User: A phenylalanine on one helix of my target, an HTH cro/C1-type domain-containing protein from Eubacteriales, meets both CDR2 and CDR3 of a nanobody. How do mutations change this interface?

Target: MPKEQIVCRRLKGLMAENDITVQNLSKKMGISEELLEQKINGGCDWLFVETMFIVKEFGFSEVKEVFPELY

Starting nanobody: QVQLQESGGGLVQAGGSLRLSCAASGRTSSIDSMGWFRQAPGKEREFVATINLEFDYTYYTDSVKGRFTISRDNAKNTVYLQMNSLKPDDTAVYYCAAETEGRLRPSSEEDYAYWGQGTQVTVSS

The two are predicted to dock like this:
Amino acid sequence: MPKEQIVCRRLKGLMAENDITVQNLSKKMGISEELLEQKINGGCDWLFVETMFIVKEFGFSEVKEVFPELY
Amino acid sequence: QVQLQESGGGLVQAGGSLRLSCAASGRTSSIDSMGWFRQAPGKEREFVATINLEFDYTYYTDSVKGRFTISRDNAKNTVYLQMNSLKPDDTAVYYCAAETEGRLRPSSEEDYAYWGQGTQVTVSS
């Protein structure tokens, strides 16, 4: 069974609330905007280190707080 | 470079419990997650559970949630699958597998590089 395409809606909301763009975030993460957009919209898989980086950037401590859709 | 050996399989009555173990040896520092798959007679092998060894994040297939628990030995390269409230539908060969890429949800066979030989679990009614 192919992997489900999961959109990271909570992350999108946090980015909008804090005026953080895909450009800003991808630059901090060291990946392209295109790749980050694909991951946010379910087009490719996340790595643990990528999700933990983002979680800490928004001041949280657990993946579920920013990525509840992936659980 | 990584070898996996399962143990703990056997015959148990419905409602019973079993604990499977999987010992990893070789280049174990390359392992990011370890998981369990199972294959019932006449069916394709299916994902059961995984644990990330650094972050202790766990993920389970829906049919085992609340009944199975994956865990690991702090000091050793061993993972466990505690199987409670067993049902005849849980009858299968259970395989241990190791994942080396650091994926968040390594729930597909293709995500895992190393495999054990399997251990039989039989649940009688």

Expert: That residue is the target's F48. All structures and outcomes here come from computation, not from measured affinities. Numbering is sequential along each chain, not an antibody scheme. Each round mutates the parent, the best nanobody so far.

User: In CDR3, L104 packs against the target's W46, F48 and L70 and shares a backbone hydrogen bond with W46. Is L104->V predicted to compromise binding?

Expert: No, it's an improvement and becomes the parent. Valine keeps those contacts and adds L47, while the nanobody's R105 gains the target's I6. A shorter, branched side chain probably fits this hydrophobic patch more snugly.

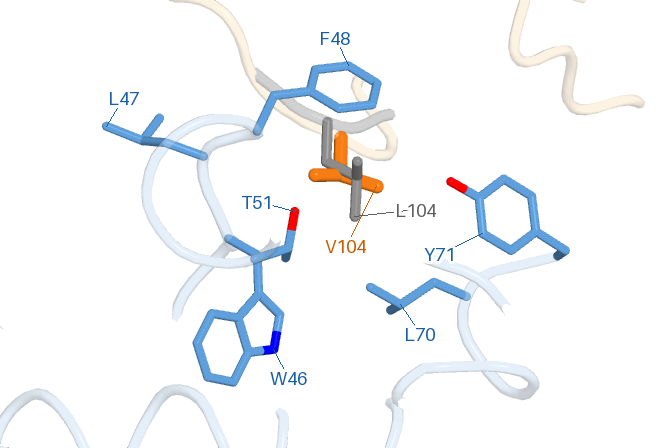
L104->V beside the target's W46, L47, F48 and L70, with the old side chain gray, the new one orange and target residues blue. Throughout, dashed lines are the polar contacts of just the one model drawn; only those that persist from model to model count as bonds in the text.

User: CDR3's D111 forms a salt bridge with the target's K3, near the like-charged D45. Is D111->E worse in the model?

Expert: No, they're comparable, and the parent stays. Despite small shifts elsewhere, glutamate keeps both the attraction and the repulsion, which may explain the tie.

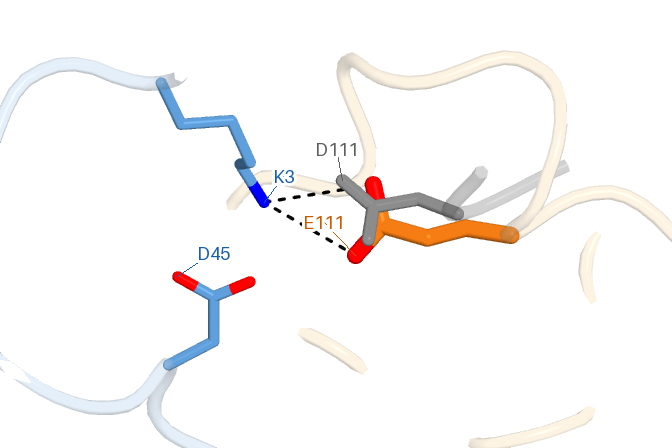
D111->E with the target's K3 and D45.

User: G102 in CDR3 hydrogen-bonds to the target's F48, backbone to backbone. Is G102->L a predicted improvement?

Expert: No, a large step backward. No reliable binding pose emerges, so contacts can't explain it. The loop may need glycine's backbone freedom.

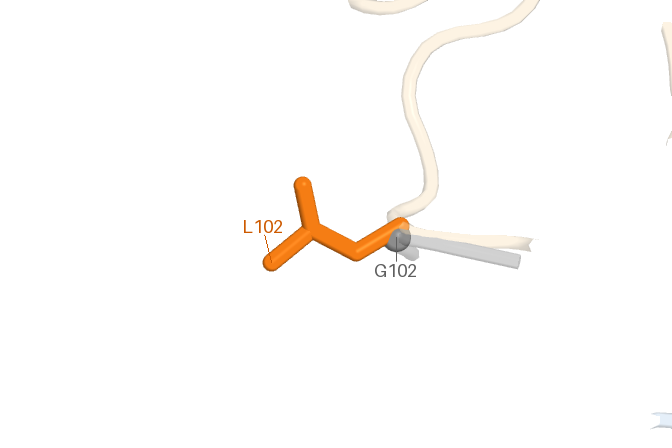
G102->L, with no target residue close enough to draw.

User: V104 sits against the target's W46, L47, F48 and L70. Does V104->K compromise modelled binding?

Expert: Yes, severely. The nanobody can't be placed with confidence, plausibly because burying a charge among hydrophobic residues is costly.

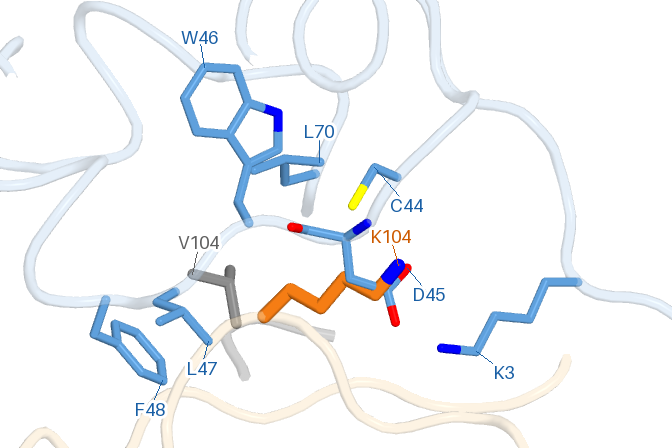
V104->K laid onto the parent's pose, near the target's W46, L47, F48 and L70.

User: Is G102->T, at the backbone link to the target's F48, expected to bind worse?

Expert: Yes, worse, with no dependable pose. Threonine's branching may restrict a backbone that needs to bend.

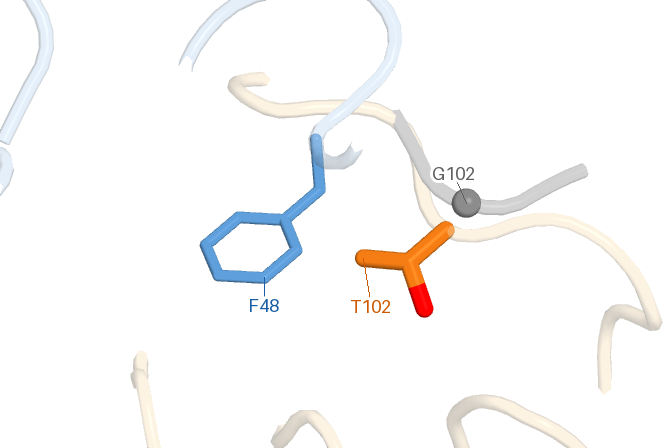
G102->T with the target's F48.

User: CDR3's S107 only grazes the target's K3. Does S107->T improve the prediction?

Expert: Yes, and it's carried forward. Threonine also just grazes K3. Elsewhere, the nanobody's R105 gains a hydrogen bond to the target's L70 backbone, while its Y57 loses one to V63. Any benefit is probably indirect, through loop shape.

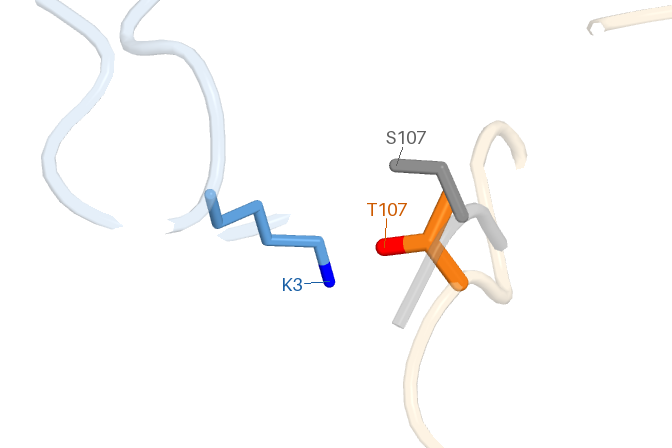
S107->T with the target's K3.

User: CDR2's N52 rests on the target's F48, and CDR3's P106 has no steady contact. Does N52->S/P106->S compromise predicted binding?

Expert: No, it's an improvement, and both mutations join the parent. S52 still meets F48, S106 brushes the target's K3, and R105 loses its new hydrogen bond. These contacts don't explain the gain, and neither mutation can be credited alone.

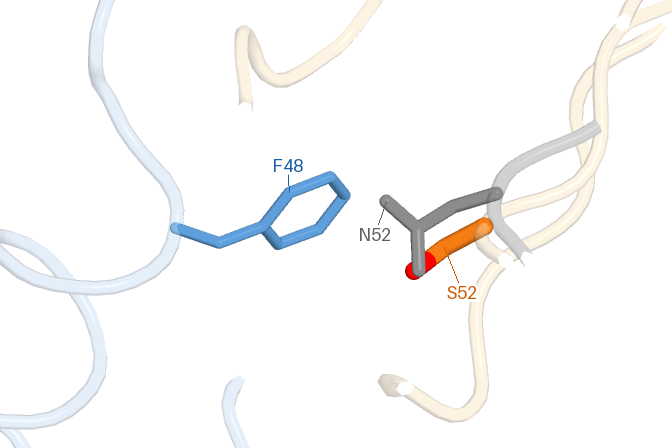
N52->S with the target's F48.

User: CDR2's F55 lies against the target's F48 and M52, while CDR3's S108 skims K3. Is F55->L/S108->Q computed to be worse?

Expert: Yes, far worse. L55 keeps F48 but trades M52 for V63, and Q108 skims M1 and K3. Despite new hydrogen bonds elsewhere, the nanobody's S52 and Y57 lose F48, and its Y59 loses the target's Y71. That looser aromatic packing may be the cost, though either mutation could be responsible.

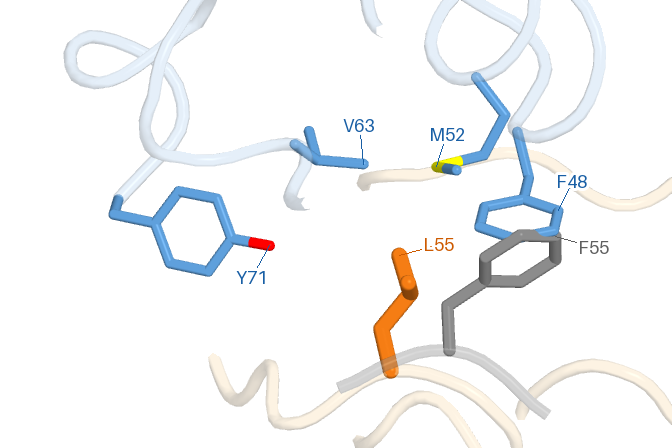
F55->L with the target's F48, M52, V63 and Y71.

User: CDR3's R105 now makes a salt bridge with the target's E4 and packs against I6 and L70. Is R105->N a predicted improvement?

Expert: No, a step backward. Those contacts give way to a backbone hydrogen bond with the target's K3. Asparagine likely lacks the necessary reach and charge.

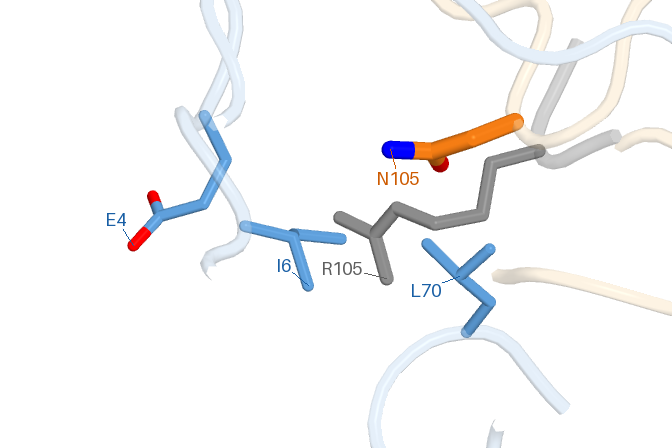
R105->N with the target's E4, I6 and L70.

User: CDR3's R103 forms a salt bridge with the target's D45. Does R103->I compromise binding in the model?

Expert: No, it's an improvement and the new parent. Isoleucine packs against D45 instead. The salt bridge may have been worth little, and a branched residue may favor the extended backbone that pairs with the target on either side.

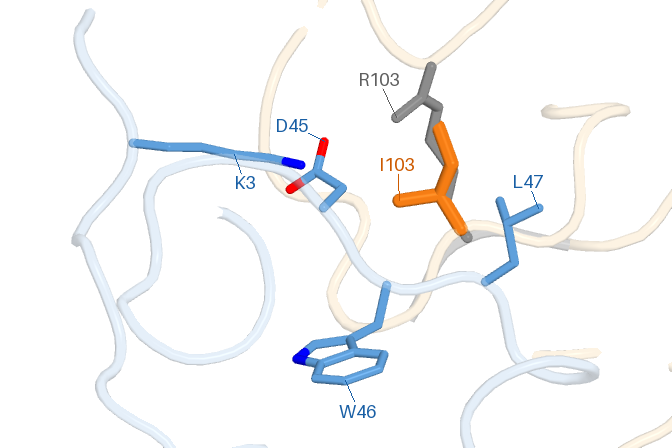
R103->I with the target's K3, D45, W46 and L47.

User: Is G102->S, again at the backbone bond to the target's F48, predicted to be worse?

Expert: Yes, much worse. That bond survives, while the nanobody's Y57 loses a hydrogen bond to the target's L70 backbone and picks up V63. Even a small side chain may strain the loop.

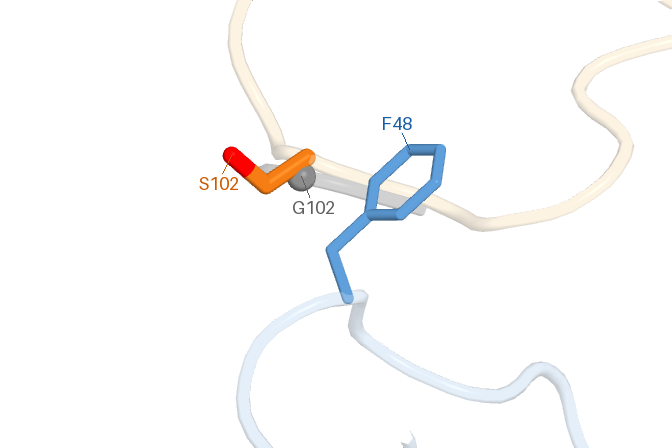
G102->S with the target's F48.

User: CDR1's S33 lightly touches the target's F48. Is S33->K expected to improve on the parent?

Expert: No, it's a major setback, leaving no trustworthy pose. A long, charged side chain may crowd the space F48 occupies.

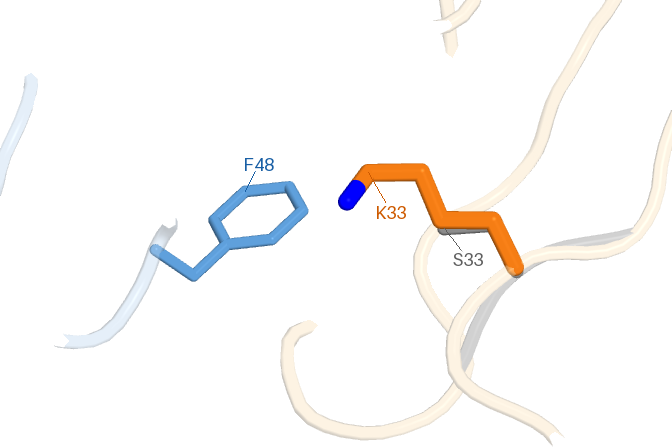
S33->K laid onto the parent's pose, with the target's F48.

User: Does G102->M, where glycine offers the target's F48 a backbone bond, compromise predicted binding?

Expert: Yes, it does. Methionine keeps the bond and adds packing with the target's F48 and V49, yet still loses. Since serine fares badly too, backbone geometry seems a likelier cause than bulk alone.

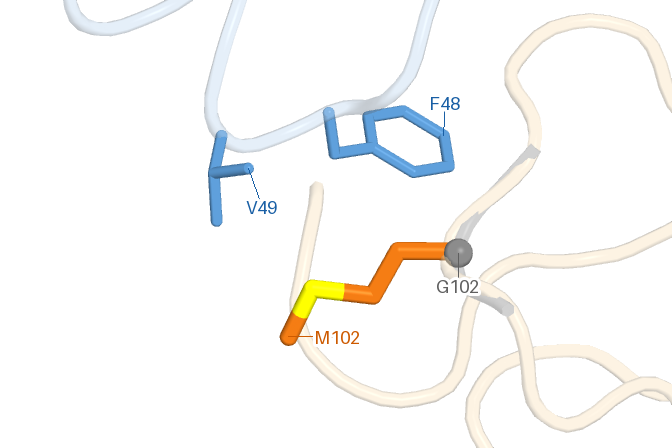
G102->M with the target's F48 and V49.

User: V104 donates or accepts a backbone hydrogen bond with the target's W46. Is V104->P modelled as worse?

Expert: Yes, far worse, with no convincing pose. Proline lacks a backbone NH and constrains the chain, which could disrupt both that pairing and the hydrophobic fit.

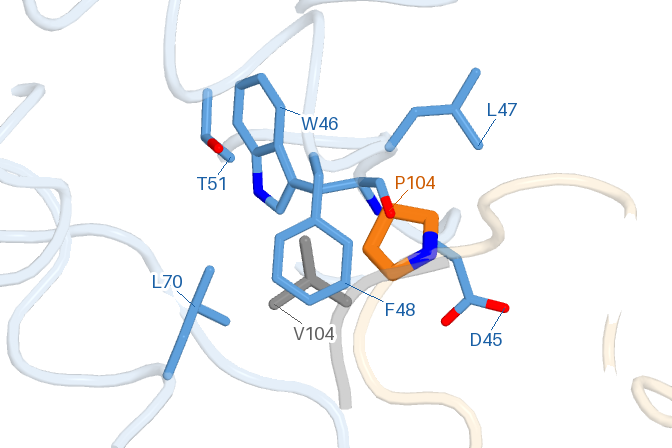
V104->P laid onto the parent's pose, near the target's D45, W46, L47 and F48.

User: And V104->A, where valine contacts the target's W46, L47, F48 and L70: is that a predicted improvement?

Expert: No, a big step backward, and the pose is again uncertain. Alanine is probably too small to fill the patch.

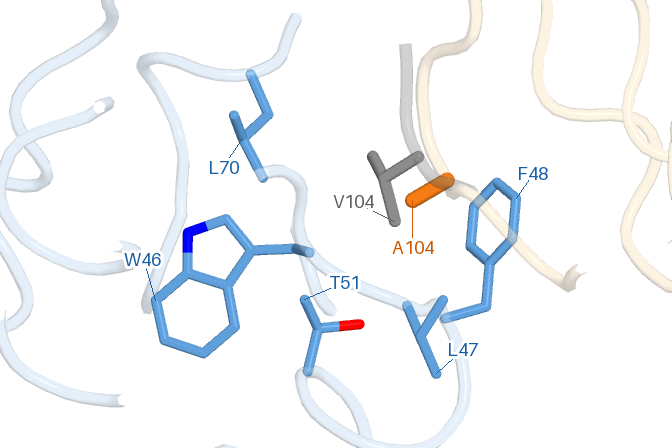
V104->A laid onto the parent's pose, near the target's W46, L47, F48 and L70.

User: F55 covers the target's F48 and M52. Does F55->G compromise the computed binding?

Expert: No, it roughly matches the parent, which stays. Glycine makes no steady contact, so the ring appears dispensable. Losing it is therefore unlikely to explain the F55->L/S108->Q result on its own.

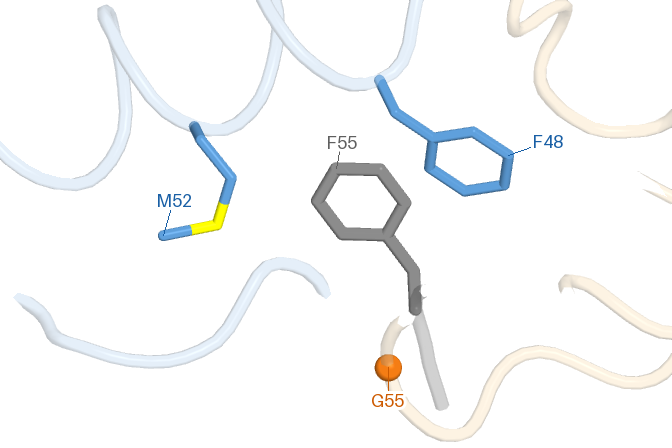
F55->G with the target's F48 and M52.

User: Which design comes out best?

Expert: The one carrying N52->S/R103->I/L104->V/P106->S/S107->T. It is predicted to bind far better than the start, with moderate confidence in its modelled interface.

Final nanobody: QVQLQESGGGLVQAGGSLRLSCAASGRTSSIDSMGWFRQAPGKEREFVATISLEFDYTYYTDSVKGRFTISRDNAKNTVYLQMNSLKPDDTAVYYCAAETEGIVRSTSEEDYAYWGQGTQVTVSS

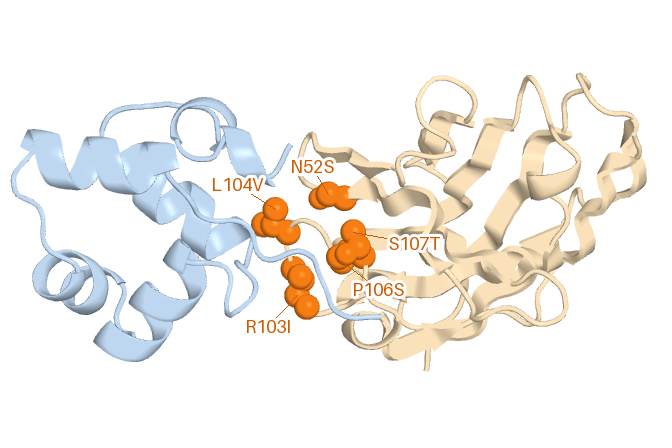
The final complex, target pale blue and nanobody pale orange, with side chains that differ from the start as orange spheres.

User: So what does this target want from a binder?

Expert: The predictions favor a CDR3 that pairs its backbone with the target's W46 and F48. Nanobody position 102 prefers glycine over every replacement tried. Position 104 wants a medium hydrophobic side chain against W46, L47, F48 and L70, with valine ahead of leucine. Between them, isoleucine suits 103 better than arginine, even beside the target's D45. Arginine at 105 reaches the target's E4 and I6, and either acidic residue at 111 pairs with K3. Threonine is favored at 107, as are serines at 52 and 106 when introduced together.

In CDR2, S52 and Y57 flank the target's F48, with Y57 also engaging L70 and Y71, while the ring at 55 seems optional. The models argue against side chains at 102, lysine, proline or alanine at 104, asparagine at 105, lysine at 33, and combining L55 with Q108.